# Interface changes in an antibody Fv directed at PilZ

The target was the pilus assembly protein PilZ from Methylobacterium iners.

Target sequence: MDANLRKFPRQNAFKIGVIRIDNCSPDIECLIWDDSEAGARIEPIGEDAVPDEFELFLDDLQARRSCRVIWRQGRKIGVVFTV

Starting Fv, with heavy and light chains each numbered sequentially: VH: EVQLQQSGAELVKPGASVKLSCTASGFTITDFSMHWVKQRPEQGLEWIGRISAVDGKTKYDPKFQGKATITADTSSNTAYLQLSSLTSEDTAVYYCAREGYSLYWGQGTTLTVSS VL: DIVLTQSQKFMSTSVGDRVSVTCKASQNVGILLAWYQQKPGQSPKALIYSASNRASGVPDRFTGSGSGTDFTLTISNVQSEDLAEYFCQQYISPYFTFGGGTKLEIK

All structures and effects of sequence changes were computed predictions, not measurements.

## Heavy Thr30Ile and light Phe96Trp

Heavy Thr30, which grazed target Arg72, became isoleucine, and light Phe96, which grazed target Arg68, became tryptophan. Predicted target engagement was reduced relative to the running best, here the starting design. No reliable binding arrangement emerged, so neither enlarged side chain could be singled out.

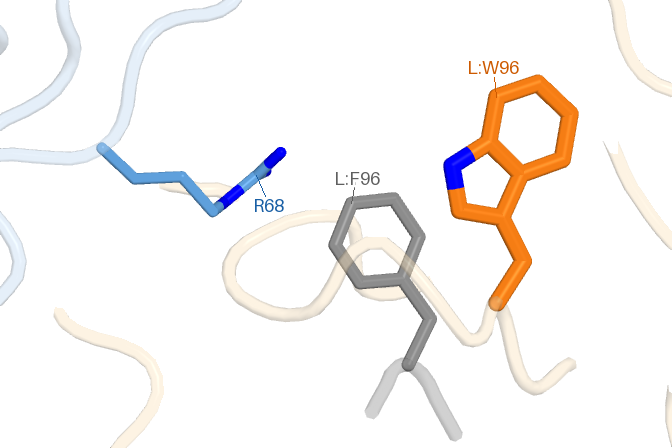
Light Phe96Trp beside target Arg68, with the old side chain gray, the new one orange and target residues blue. In every panel, a dashed line is a polar contact in that particular model; the text goes by what most predictions agree on, which may be fewer bonds.

## Heavy Lys59Arg and Tyr101Glu

Heavy Lys59 formed a salt bridge with target Glu53, while heavy Tyr101 lay against target Ala38, Ile70 and Val80. With arginine and glutamate in their places, the candidate was predicted to bind about as well, and was not adopted. Arginine preserved the bridge, but glutamate found no steady partner. Light Ile31 and Leu32 gained contact with target Ala38, perhaps compensating for the missing ring.

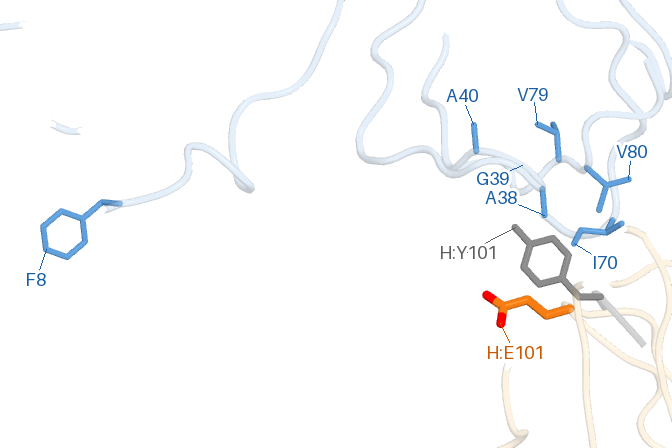
Heavy Tyr101Glu among target residues including Ala38, Ile70 and Val80.

## Light Pro94Thr

Consider light Pro94Thr, at a CDR-L3 position that only brushed target Glu53 and Arg68. Predicted affinity was raised, and this candidate became the running best. Threonine settled against target Arg68, light Ile92 reached target Val83, and heavy Asp55 no longer sat near the like-charged target Asp52. Removing proline's backbone constraint may have allowed a closer fit.

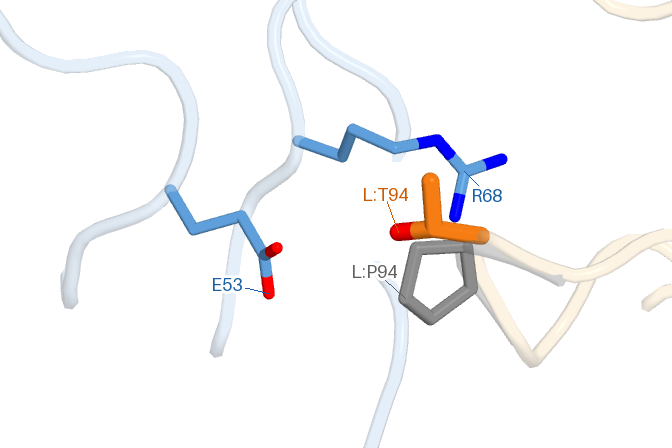
Light Pro94Thr with target Glu53 and Arg68.

## Light Tyr91Glu

Glutamate replaced light Tyr91, which rested on target Val80 and hydrogen-bonded through its backbone to target Arg68. The computed binding outcome, compared with the running best, was a loss. The backbone bond survived, but the packing did not. Placing a carboxylate near a nonpolar surface probably cost favorable interactions with water, and no salt bridge formed in return.

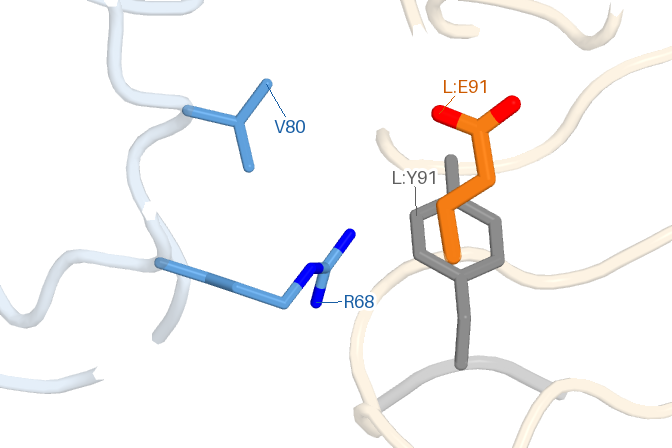
Light Tyr91Glu with target Arg68 and Val80.

## Light Leu32Asp

Light Leu32, in CDR-L1, leaned on target Thr82 and was changed to aspartate. Modelled engagement was greatly reduced relative to the running best. The complex could not be placed with confidence, though a short, charged side chain plausibly suited this close approach to the target poorly.

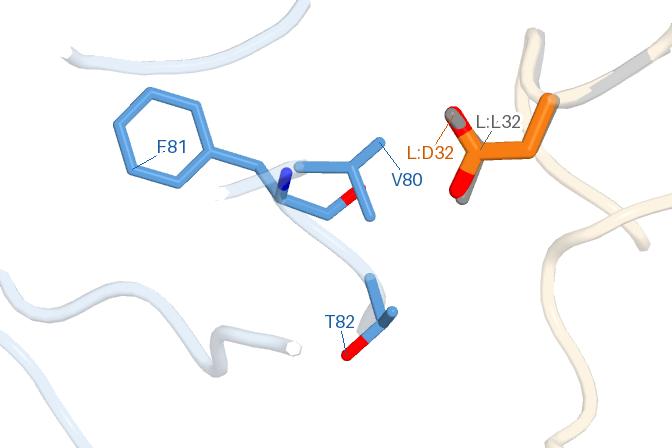
Light Leu32Asp, overlaid on the earlier design's pose, with target Val80, Phe81 and Thr82.

## Heavy Ser33Tyr and light Thr94Glu

Heavy Ser33, joined backbone to backbone with target Ile70, became tyrosine, while light Thr94, lying against target Arg68, became glutamate. This candidate was expected to bind far worse and yielded no dependable structure. A bulky ring may have obstructed the backbone pairing, but the added charge could also have been responsible.

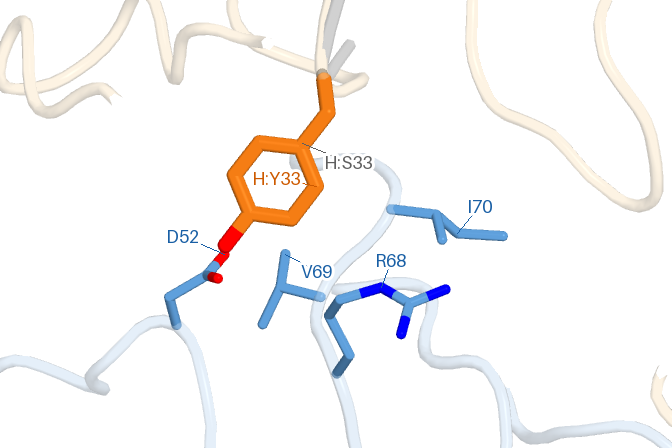
Heavy Ser33Tyr, overlaid on the earlier design's pose, with target Asp52, Arg68, Val69 and Ile70.

## Light Ile31Arg

Consider arginine in place of light Ile31, which packed against target Glu37. Relative to the running best, predicted affinity was sharply lowered. No convincing pose remained to explain why. An opposite charge nearby does not guarantee a salt bridge, and the long arginine may have lacked the geometry to replace isoleucine's compact contact.

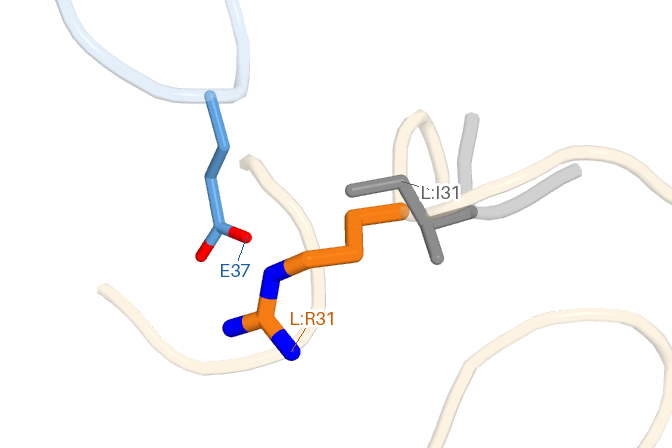
Light Ile31Arg beside target Glu37.

## Heavy Asp31Ser and light Tyr91Phe

Serine replaced heavy Asp31, which touched target Arg72 and Gln73 and paired with the former's backbone. Phenylalanine replaced light Tyr91, beside target Arg68 and Val80. The predicted binding outcome was a large loss against the running best.

Both positions kept their backbone bonds, but light residue 91 left target Val80, light Thr94 left target Arg68, and heavy Val54 left target Asp52 and Val69. This suggested a general loosening that could not be assigned to either change.

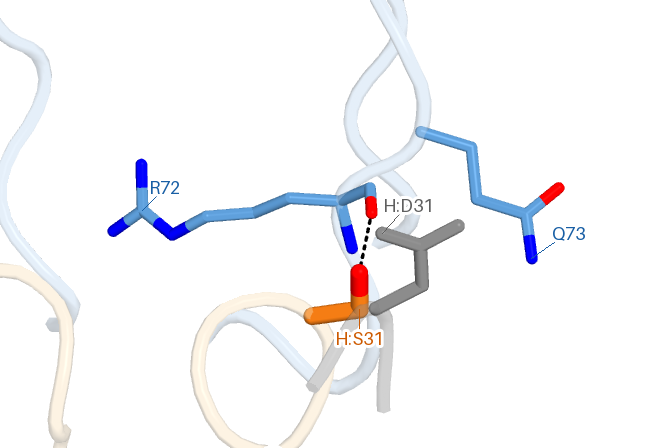
Heavy Asp31Ser with target Arg72 and Gln73.

## Heavy Phe32Glu and Ser52Lys

Heavy Phe32, resting on target Trp71, became glutamate, and heavy Ser52, hydrogen-bonded to target Asp52, became lysine. Computed engagement fell far below that of the running best, and the binding arrangement was unresolved. Glutamate was probably a poor partner for an indole ring, and lysine may have been too long despite its complementary charge.

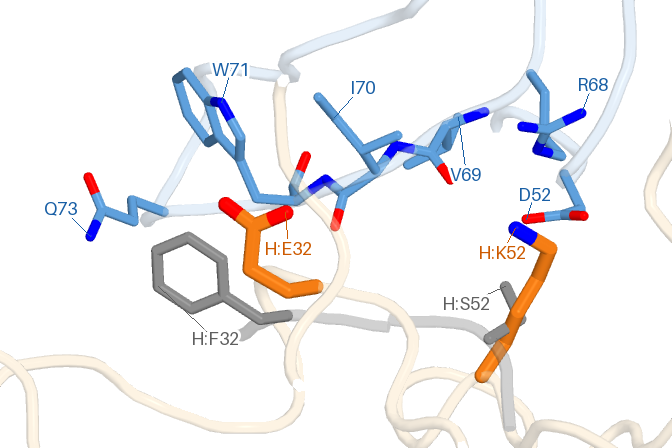
Heavy Phe32Glu and Ser52Lys, overlaid on the earlier design's pose, with target residues including Asp52 and Trp71.

## Heavy Gly100Ser and light Leu32Gln

Heavy Gly100, in marginal contact with target Ile70, became serine, and light Leu32, against target Thr82, became glutamine. The candidate was predicted to bind better and became the running best.

Glutamine hydrogen-bonded to the backbone of target Ala38 and Phe81, whereas serine only skimmed the surface. Heavy Asp31 gained a salt bridge to target Arg72, heavy Arg50 took over target Glu53 from heavy Lys59, and light Thr94 lost its packing against target Arg68. The neutral amide seemed the likelier contributor, although neither change was tested alone.

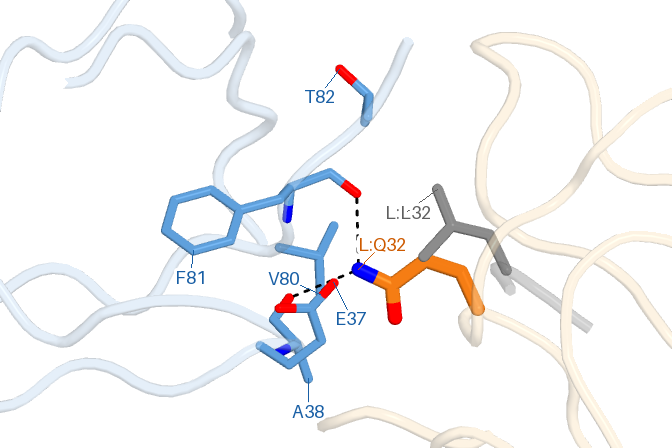
Light Leu32Gln with target Glu37, Ala38, Val80, Phe81 and Thr82.

## Light Phe96Tyr

Consider light Phe96Tyr, which added a hydroxyl to a ring now lying against target Arg68. Modelled affinity was lowered relative to the running best. Tyrosine hydrogen-bonded to that arginine, as did the backbone of light Ser93, but heavy Glu99 lost its salt bridge to it. The new bonds apparently displaced a more valuable interaction.

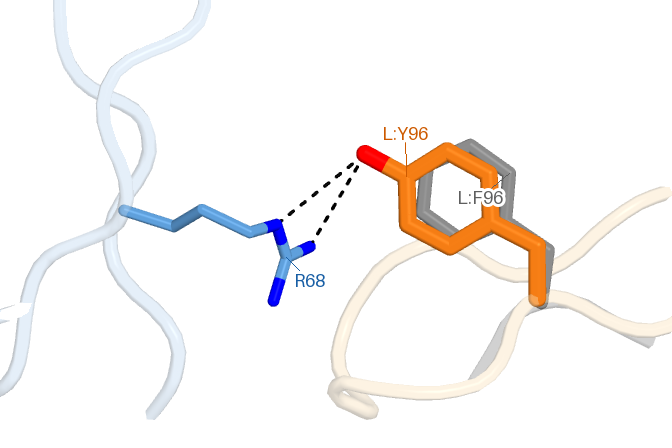
Light Phe96Tyr beside target Arg68.

## Heavy Ala53Arg and light Tyr91Phe

Heavy Ala53, which touched target Trp71 and bonded through its backbone to target Arg72, became arginine. Light Tyr91, beside target Arg68 and Val80, became phenylalanine. The expected binding outcome was a large loss against the running best, with no trustworthy pose. Arginine may have overcrowded its site, though the phenylalanine had also appeared in an earlier large loss.

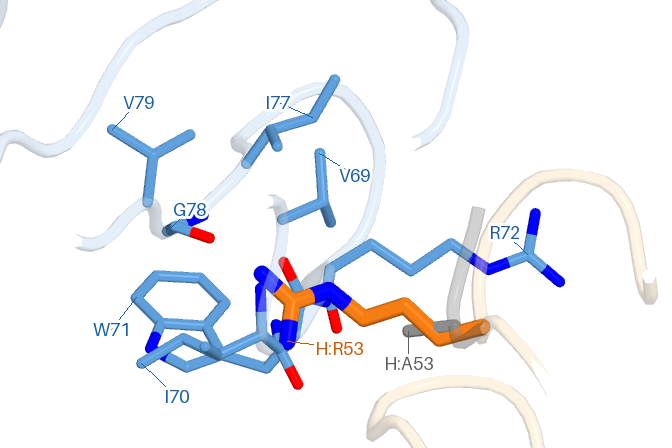
Heavy Ala53Arg, overlaid on the earlier design's pose, with target residues including Val69, Trp71, Arg72 and Ile77.

## Heavy Phe32Ile

Isoleucine replaced heavy Phe32, the aromatic partner of target Trp71. Predicted engagement was greatly reduced relative to the running best. The new side chain made only glancing contact with target Ile70 and Trp71. Hydrophobicity alone seemed insufficient, probably because a branched side chain lacked the ring's reach and flat face.

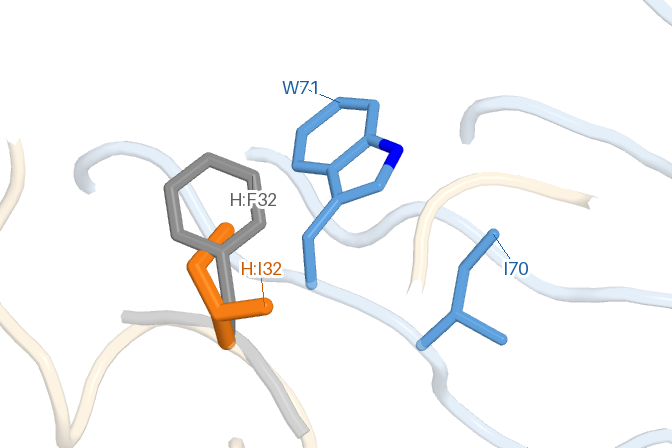
Heavy Phe32Ile with target Ile70 and Trp71.

## Light Gln32Ala and Ser50Gln

Light Gln32, bonded to the backbone of target Ala38 and Phe81, became alanine, while light Ser50, scarcely reaching target Ala38, became glutamine. This candidate was predicted to bind worse than the running best. Alanine held no stable contact, and the new glutamine pressed against target Ala38 without restoring the hydrogen bonds, apparently an inadequate exchange.

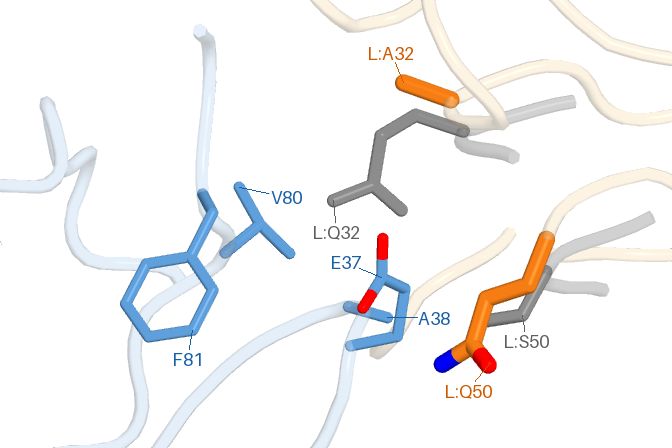
Light Gln32Ala and Ser50Gln with target Glu37, Ala38, Val80 and Phe81.

## Heavy Ser52His and Glu99Met

Consider histidine for heavy Ser52, the hydrogen-bond partner of target Asp52, together with methionine for heavy Glu99, which formed a salt bridge with target Arg68 and touched target Ile70. Computed affinity dropped far below that of the running best, and the pose became uncertain. Methionine could not supply the bridge and histidine may have crowded its site, but their effects were inseparable.

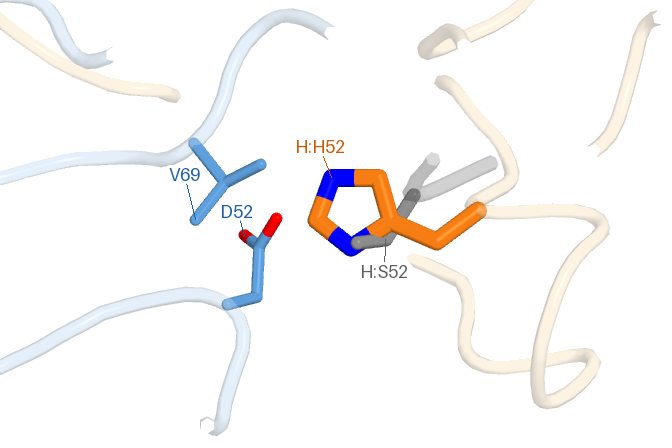
Heavy Ser52His, overlaid on the earlier design's pose, with target Asp52 and Val69.

## Heavy Val54Gly and light Gln32Leu

Heavy Val54, nestled against target Pro51, Asp52 and Val69, became glycine, and light Gln32, bonded to target Ala38 and Phe81, reverted to leucine. Against the running best, the modelled binding outcome was a loss. Glycine merely brushed target Arg72, which lost its salt bridge to heavy Asp31, and leucine touched target Ala38 without hydrogen bonding. Lost packing and lost polar bonds may both have mattered.

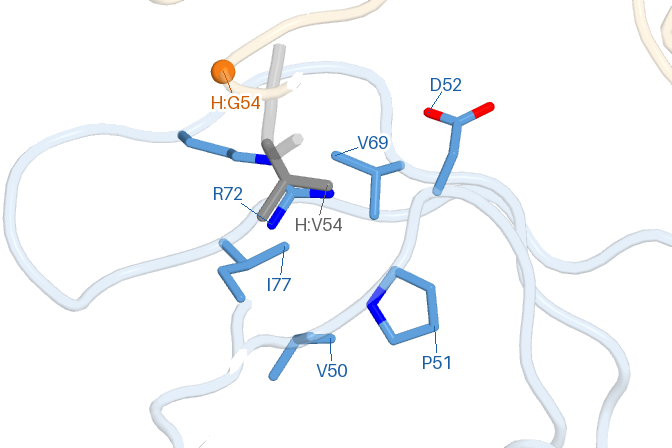
Heavy Val54Gly among target residues including Pro51, Asp52, Val69 and Arg72.

## Light Tyr91Met and Ile92Thr

Light Tyr91, beside target Arg68 and Val80, became methionine, and light Ile92, against target Thr82 and Val83, became threonine. Predicted engagement improved, making this candidate the running best. Methionine kept the backbone bond to target Arg68 but gave up target Val80. Threonine still touched target Thr82 and added a hydrogen bond to the backbone of target Val83, a plausible source of the gain, though the changes were not separated.

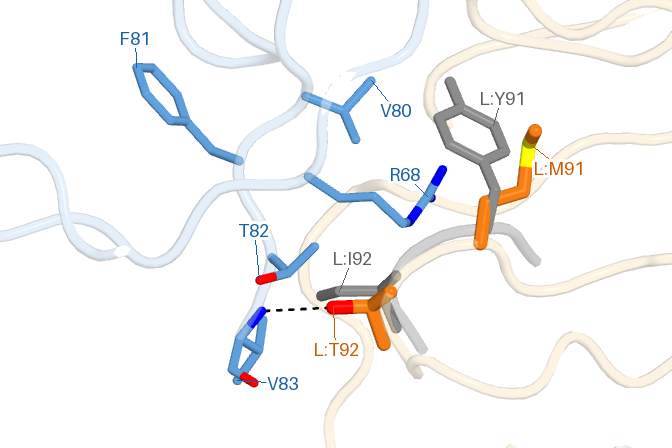
Light Tyr91Met and Ile92Thr with target Arg68 and Val80 through Val83.

## The final design

The last candidate was the best overall, with predicted binding far better than at the start. It carried heavy Gly100Ser and light Leu32Gln, Tyr91Met, Ile92Thr and Pro94Thr.

Final sequence: VH: EVQLQQSGAELVKPGASVKLSCTASGFTITDFSMHWVKQRPEQGLEWIGRISAVDGKTKYDPKFQGKATITADTSSNTAYLQLSSLTSEDTAVYYCARESYSLYWGQGTTLTVSS VL: DIVLTQSQKFMSTSVGDRVSVTCKASQNVGIQLAWYQQKPGQSPKALIYSASNRASGVPDRFTGSGSGTDFTLTISNVQSEDLAEYFCQQMTSTYFTFGGGTKLEIK

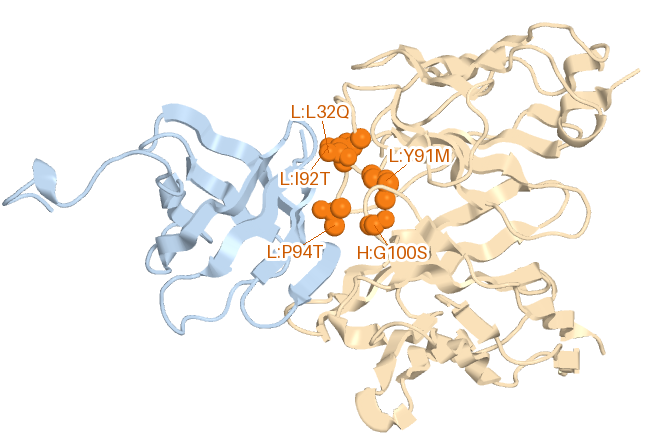
The whole final complex, with the target pale blue, the binder pale orange and side chains that differ from the start as orange spheres.

## What PilZ asked of a binder

The predictions favored a binder built around the target strand from Arg68 to Arg72. Heavy Asp31 and Ser33 paired with its backbone, aromatic heavy Phe32 lay against target Trp71, and acidic heavy Glu99 met target Arg68, with light Phe96 alongside. Compact residues at heavy positions 52 to 54 were preferred: a hydroxyl for target Asp52, then alanine and valine for packing. Basic heavy Arg50 complemented target Asp52 and Glu53. Heavy Tyr101, despite its broad contact, appeared replaceable.

In the light chain, the predictions favored neutral polar side chains. Light Gln32 and Thr92 bonded to the target backbone, and light Thr94 ended up bonded to target Glu53. Light position 91 accommodated methionine, at least beside light Thr92.

The predictions disfavored arginine at light 31, aspartate at light 32, glutamate at light 91, a hydroxyl on light Phe96 and loss of the ring at heavy 32. Less certainly, because those changes came in pairs, they also disfavored bulk at heavy 33, 52 and 53.